Antibody Fv variants against a ribbon-helix-helix domain-containing protein

The starting design was an antibody Fv that sat across helices and adjoining loops of its target, a ribbon-helix-helix domain-containing protein from Alphaproteobacteria. All structures and binding changes were computed, not measured.

Target sequence: MSGPSASSTVLKRSLTIRGHRTSISLEEPFWRELQAIASGRGLPLARLVADLDAHRADGTNLSSLLRIFVLEAALERAGTDPDAATRGGDAPPPLAD

Starting design: VH: EVQLVQSGAEVKKPGASVKVSCKASGYTFTRYKIHWVRQAPGQGLEWIGYINLYIDFTTYRRKFQGRVTMTADTSTSTVYMELSSLRSEDTAVYYCARGRGDGPSASAMDYWGQGTLVTVSS VL: DVQVTQSPSSLSASVGDRVTITCRSSQSLSYNDGHTYLSWYLHKPGKAPQLLIYEASNRASGVPDRFSGSGSGTDFTLTISSLQPEDFATYYCQQASLTLYTFGQGTKVEIK

Predicted starting complex, target first:
Amino acid sequence: MSGPSASSTVLKRSLTIRGHRTSISLEEPFWRELQAIASGRGLPLARLVADLDAHRADGTNLSSLLRIFVLEAALERAGTDPDAATRGGDAPPPLAD
Amino acid sequence: EVQLVQSGAEVKKPGASVKVSCKASGYTFTRYKIHWVRQAPGQGLEWIGYINLYIDFTTYRRKFQGRVTMTADTSTSTVYMELSSLRSEDTAVYYCARGRGDGPSASAMDYWGQGTLVTVSS
Amino acid sequence: DVQVTQSPSSLSASVGDRVTITCRSSQSLSYNDGHTYLSWYLHKPGKAPQLLIYEASNRASGVPDRFSGSGSGTDFTLTISSLQPEDFATYYCQQASLTLYTFGQGTKVEIK
């Protein structure tokens, strides 16, 4: 039985962003995570996408921006500090001096 | 330990560009964000944008779109912020700051550079 | 854009006073993911800003326990339980909304 894990397929979806129909092509896991982020922030998905699109650098594809955003959010949620074993500046509070 | 050391003060004419550097040490450079924040005389703190070095992602506050560019050199652990088409209102102290790297609390800026005064005068 | 507004803009207080500063956001910063995207900073002239509080209520490393943060949703408070001479400074709240960050206008705490 295969489920959403076969979701490496890019699916096209339309959103209305600032009054314009915009087409977004994302794999289902990225789409689901984007929806979850919007829901977790209490935002309509179109509003989340519009806010991100407003900061998009020239020449950057919107779908690529959204994948990167989802990756950034997922890494932040994981709570794994890559410097935990080598952290000097994140050490316990400095001794009183 | 964690340090962010910025380049020295700059004096520029209107219409010029400035490039401020921020050298990081004491942590894994490519695993964090670096923010830029400025304070003009008599004003509060103003966020400019950040570069996320782990995923090579930049974002800027809308008012700086088209005038600001943030880049990094991983071989020297240095981030650069370049601001072009300078105006007198760009006179400010510019700070770099590290975005906290853990979980959802990554929204905070835990370590800051010493600041770089940029003066734009005609 | 999410705006944050501090109150008061300035205040005068004496050493030993309890000081309360408020920060109000135009949108909720407490999300369904269980996290609250608000931080507080201290800033003195000629010095870099210093993180005091992250996620509304967590003290940053090395911050004295006289500093506390509280609040959720749109309304947040920084409290200094007993003001010390080194606490005369300007305080800023800061929100993070997706990839956009905003500081409040600041609250200057001056010696009476």

Numbering runs sequentially along each chain, and residues without a VH or VL label belong to the target. VH CDR2 covered the stretch from Leu65 to Leu75, VH Lys33 formed a salt bridge with Glu76, and VH CDR1 reached Asp81 to Asp83. VL CDR1 lay against Gly40 and Arg41, while VL Leu98 nestled among Leu48, Leu52 and Phe69.

1. VH Arg31, which rested on Pro82, went to Val, and VH Ile55, against Leu71 and Glu72, went to Trp. Once these swaps were made, the predicted interaction was undermined, and the start remained the current lead. The variant could not be placed reliably, so contacts offered no explanation.

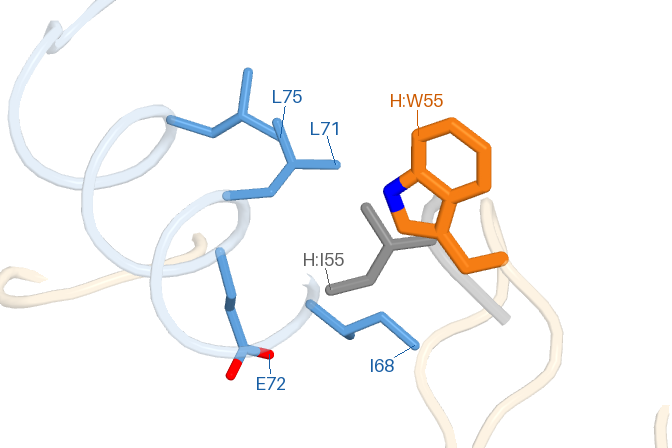
VH Ile55 to Trp, overlaid on the earlier pose, with the old side chain gray, the new one orange, and target Ile68, Leu71, Glu72 and Leu75 blue. These views use one predicted model apiece and draw its polar contacts as dashes; the text goes by what most predictions agree on, which may be fewer bonds.

2. The swaps were VH Gly26 to Ala (previously without stable contact), VH Ile55 to Leu (on Leu71 and Glu72) and VH Phe57 to Met (on Leu65 and Ile68). This variant was expected to bind more weakly than the current lead and was dropped. Its pose was too uncertain to reveal why.

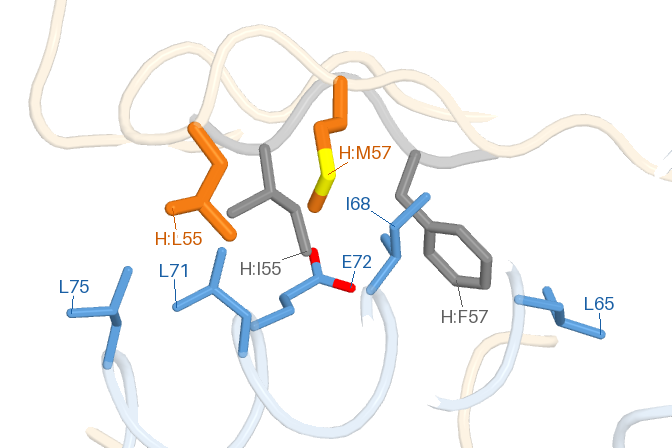
VH Ile55 to Leu and VH Phe57 to Met, with target Leu65, Ile68, Leu71 and Glu72.

3. VH Tyr54, which lay against Leu75, was swapped to Gln. In summary, this was a predicted improvement, and it became the current lead. The glutamine only grazed Leu75, suggesting that a smaller, flexible polar side chain suited this spot better than a ring, although no new contact explained the gain.

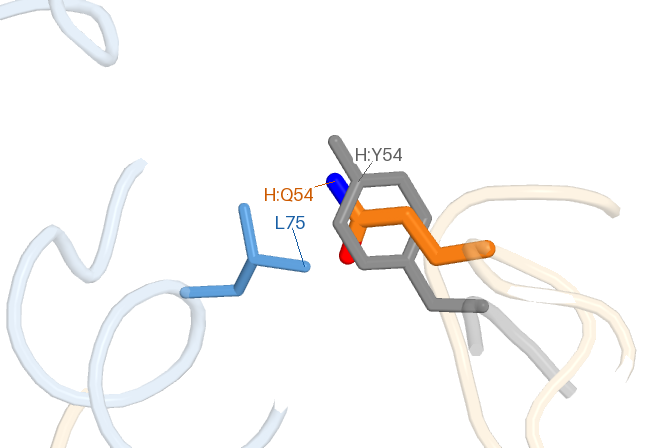
VH Tyr54 to Gln, with target Leu75.

4. VL Asn32, which touched Gly40 and hydrogen-bonded to the Ser39 and Gly40 backbone, went to Ser. VL Tyr37, then without a consistent partner, went to Asp. With both in place, the modelled interaction was preserved, and the current lead stood. The aspartate found no partner, while the serine bonded to the Gly40 backbone, perhaps offsetting the lost Ser39 bond.

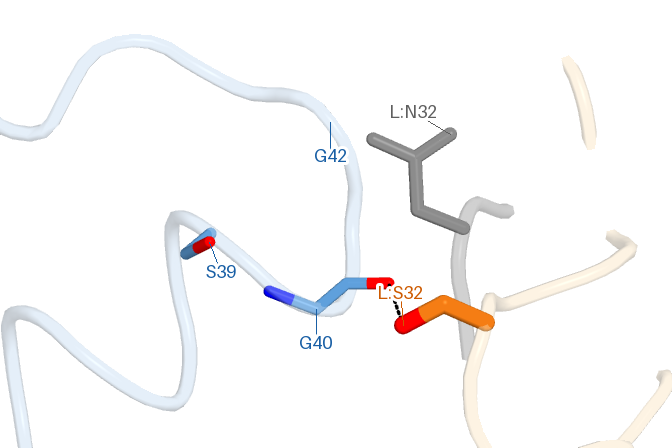
VL Asn32 to Ser, with target Ser39, Gly40 and Gly42.

5. VH Asn52, hydrogen-bonded to Glu72, went to Leu, and VH Asp102, against Asp81, went to His. Weaker binding than the current lead was predicted, so neither was kept. No dependable pose emerged, but leucine's side chain cannot hydrogen-bond to Glu72, which may have contributed.

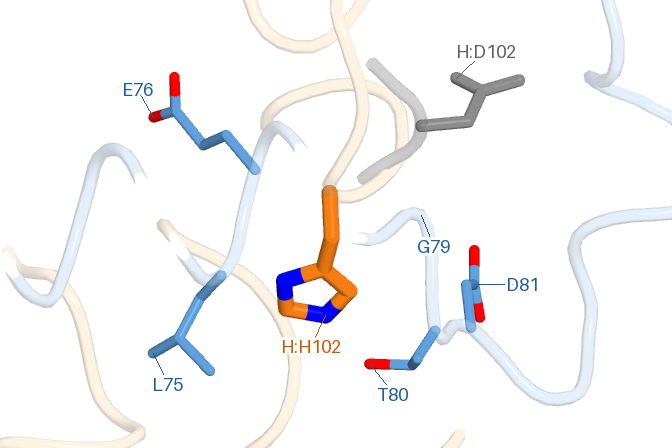
VH Asp102 to His, with target Glu76, Gly79, Thr80 and Asp81.

6. This variant combined VH Tyr27 to Thr, VH Arg31 to Trp and VH Ala106 to Arg. The tyrosine had brushed Asp83, the arginine had skimmed Thr80 and Pro82, and the alanine had rested on Glu76. The computed result was a neutral change, not adopted. In a shifted pose, VH Trp31 covered Gly79 to Pro82, VH Arg106 stayed on Glu76, and Asp83 engaged VH Thr27, VH Tyr32 and VH Arg98. Losing the backbone bond between VH Gly103 and Glu76 may have cancelled the gains.

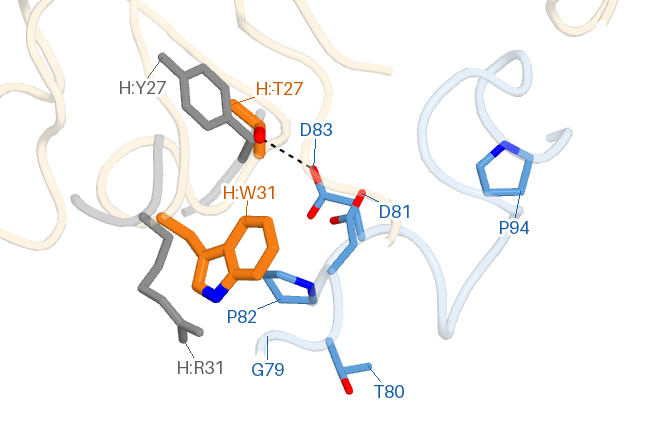
VH Arg31 to Trp and VH Tyr27 to Thr, with target Gly79 through Asp83.

7. VH Phe57, on Leu65 and Ile68, went to His, and VH Asp102, on Asp81, went to Gly. Once both were made, the predicted interaction was strengthened, and this became the current lead. The histidine retained Ile68, and the glycine lightly touched Glu76, Gly79 and Thr80. Removing a negative charge beside Asp81 plausibly eased repulsion, though neither swap was tested alone.

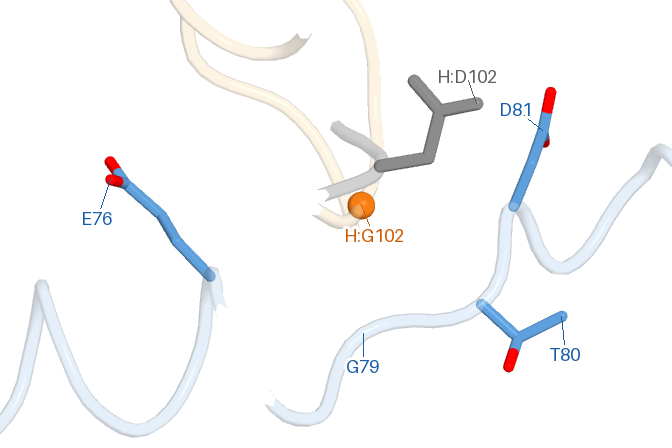
VH Asp102 to Gly, with target Glu76, Gly79, Thr80 and Asp81.

8. The swaps were VH Thr28 to Asn, VH Tyr32 to Asp and VL Ser97 to Arg. The old residues had hydrogen-bonded to Asp83, Asp81 and Arg41 respectively, the serine through its backbone. The variant was expected to bind on par with the current lead and was set aside. VL Arg97 met Leu43 and formed a salt bridge with Asp51, possibly compensating as both VH positions lost contact.

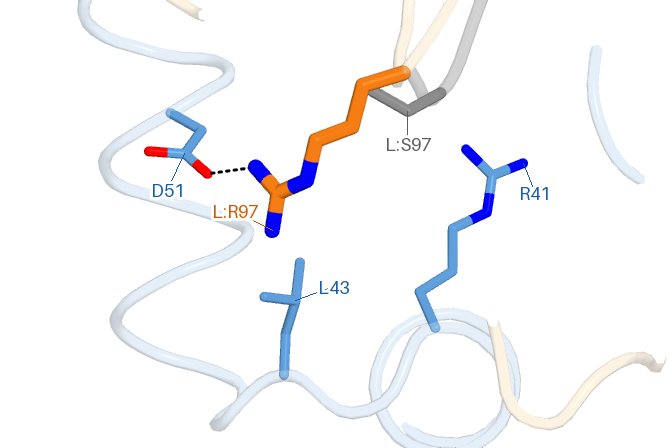
VL Ser97 to Arg, with target Arg41, Leu43 and Asp51.

9. VH Gly103 and VL Ser97, whose backbones bonded to Glu76 and Arg41 respectively, both went to Tyr. VL Gln27, grazing Arg47 and Asp51, went to Ala. The predicted outcome was an improvement, and all three entered the current lead. The pose shifted: VH Tyr103 lay on Glu76 and Arg77, VL Tyr97 covered Leu43 and hydrogen-bonded to Asp51, VL Leu98 picked up Leu52, and VL Ala27 lost contact. The rings probably filled space that the small residues had left open.

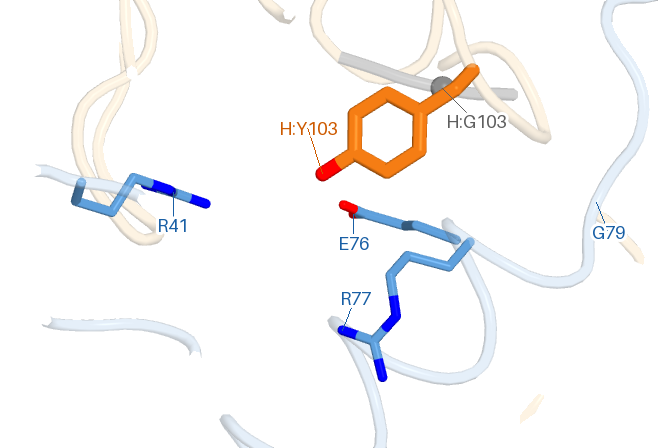
VH Gly103 to Tyr, with target Arg41, Glu76, Arg77 and Gly79.

10. VH Arg31, by then without lasting contact, went to Ile, and VH Lys33, salt-bridged to Glu76, went to Asn. With these swaps made, the modelled interaction was undermined, and both were dropped. The isoleucine stayed unengaged and the asparagine scarcely reached Glu76, making the lost charge pair the likelier cause.

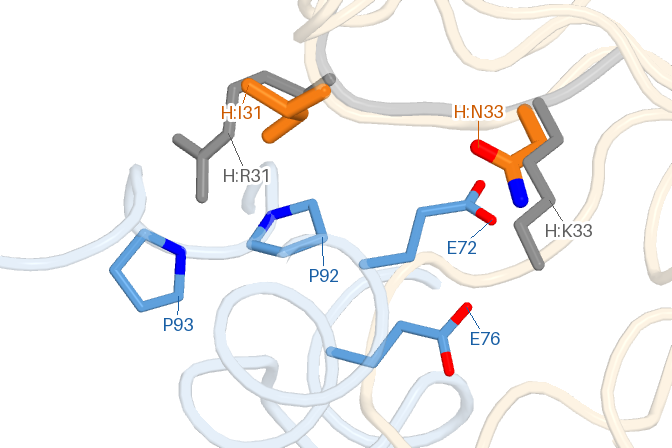
VH Arg31 to Ile and VH Lys33 to Asn, with target Glu72, Glu76, Pro92 and Pro93.

11. VL Tyr31, against Arg41, went to Glu, and VL Tyr97, on Leu43 and Asp51, went to Trp. Binding was predicted to be about level with the current lead, which stayed. The pose moved, with the glutamate salt-bridging Arg41 and the tryptophan also settling on it. These gains may have been balanced by losing the Leu43 and Asp51 contacts and a backbone bond from VL Asp33 to Gly40.

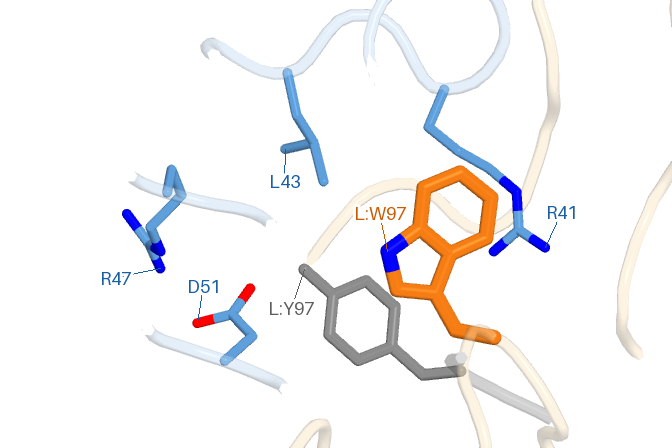
VL Tyr97 to Trp, with target Arg41, Leu43, Arg47 and Asp51.

12. VL Ser61, which had no regular target partner, was swapped to Arg. In summary, the computed change was neutral, and it was not kept. In a shifted pose, the arginine formed a salt bridge with Asp83 and VH Tyr103 hydrogen-bonded to Glu76. These bonds perhaps only repaid the cost of displacing water.

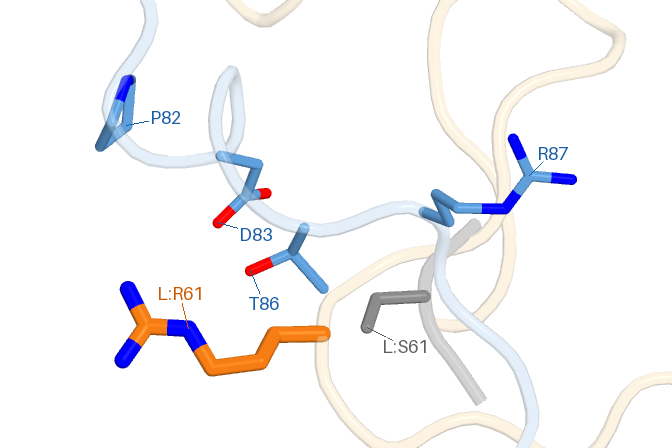
VL Ser61 to Arg, with target Pro82, Asp83, Thr86 and Arg87.

13. VH Gln54, now resting on Leu75, went to Leu; VH Arg100, salt-bridged to Asp81, to Asn; and VL Tyr97, on Leu43 and Asp51, to His. Once these were made, the predicted interaction was severely undermined, and the variant was discarded. The leucine kept Leu75, the histidine kept Asp51 but not Leu43, and the asparagine merely brushed Arg87. Although VH Arg31 regained Pro82, the broken salt bridge plausibly cost more, and the other swaps may have added to the loss.

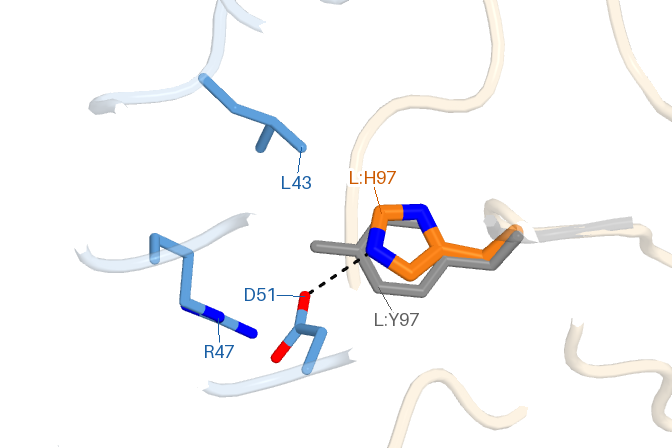
VL Tyr97 to His, with target Leu43, Arg47 and Asp51.

14. VH Asn52, bonded to Glu72, went to Ser. VH Arg98, without stable contact, and VH Tyr103, on Glu76 and Arg77, both went to Phe. The variant was expected to bind less well than the current lead and was dropped. As the pose shifted, VH Ser52 only skimmed Glu72, VH Phe103 kept just Glu76, and VH Phe98 remained unengaged. The shorter serine and the missing tyrosine hydroxyl may both have mattered.

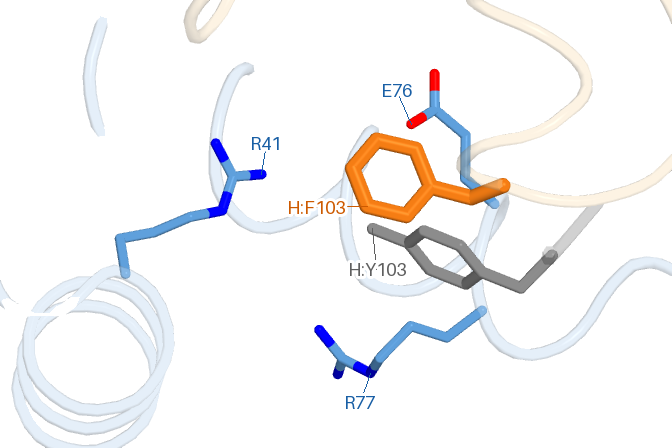
VH Tyr103 to Phe, with target Arg41, Glu76 and Arg77.

15. VL Thr99, which leaned on Phe69, was swapped to Ile. The prediction amounted to a neutral change, leaving the current lead in place. The isoleucine reached Leu52 as well as Phe69, but VL Leu98 lost contact with Asp51, apparently an even trade.

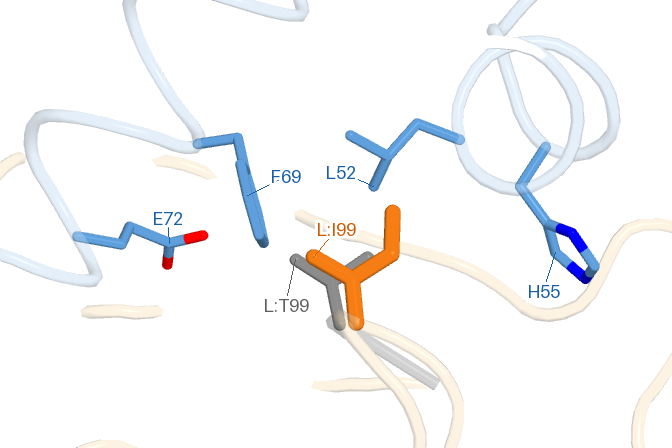
VL Thr99 to Ile, with target Leu52, His55, Phe69 and Glu72.

The best design overall was variant 9, carrying VH Tyr54 to Gln, VH Phe57 to His, VH Asp102 to Gly, VH Gly103 to Tyr, VL Gln27 to Ala and VL Ser97 to Tyr. It was predicted to bind far better than the start, with moderate confidence in the modelled interface.

Final design: VH: EVQLVQSGAEVKKPGASVKVSCKASGYTFTRYKIHWVRQAPGQGLEWIGYINLQIDHTTYRRKFQGRVTMTADTSTSTVYMELSSLRSEDTAVYYCARGRGGYPSASAMDYWGQGTLVTVSS VL: DVQVTQSPSSLSASVGDRVTITCRSSASLSYNDGHTYLSWYLHKPGKAPQLLIYEASNRASGVPDRFSGSGSGTDFTLTISSLQPEDFATYYCQQAYLTLYTFGQGTKVEIK

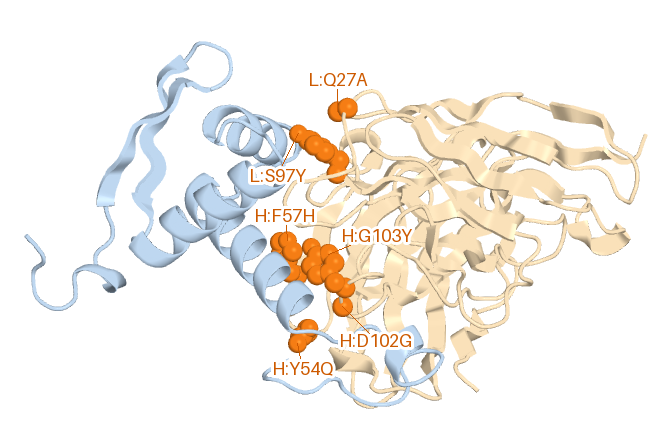
The final complex, with the target pale blue, the binder pale orange and side chains that differ from the start as orange spheres.

The predictions favored meeting the target's acidic residues with positive charges and hydrogen-bond donors: VH Lys33 for Glu76, VH Arg100 for Asp81, and VH Tyr50 and VH Asn52 for Glu72. Nonpolar packing came from VH Ile55 on Leu71 and VL Leu98 among Leu48, Leu52 and Phe69, while VL CDR1 held Gly40 and Arg41. Polar VH Gln54 was the only gain isolated by a single swap. VH His57 with small, uncharged VH Gly102 was favored as a pair, and the hydroxyl-bearing rings of VH Tyr103 and VL Tyr97 were favored alongside VL Ala27.

The predictions went against variants that gave up the Glu76 or Asp81 salt bridge or replaced VH Asn52 or VH Ile55, although each carried other swaps too. Extra contacts with Asp83, or a larger hydrophobic residue in place of VL Thr99, brought no predicted gain.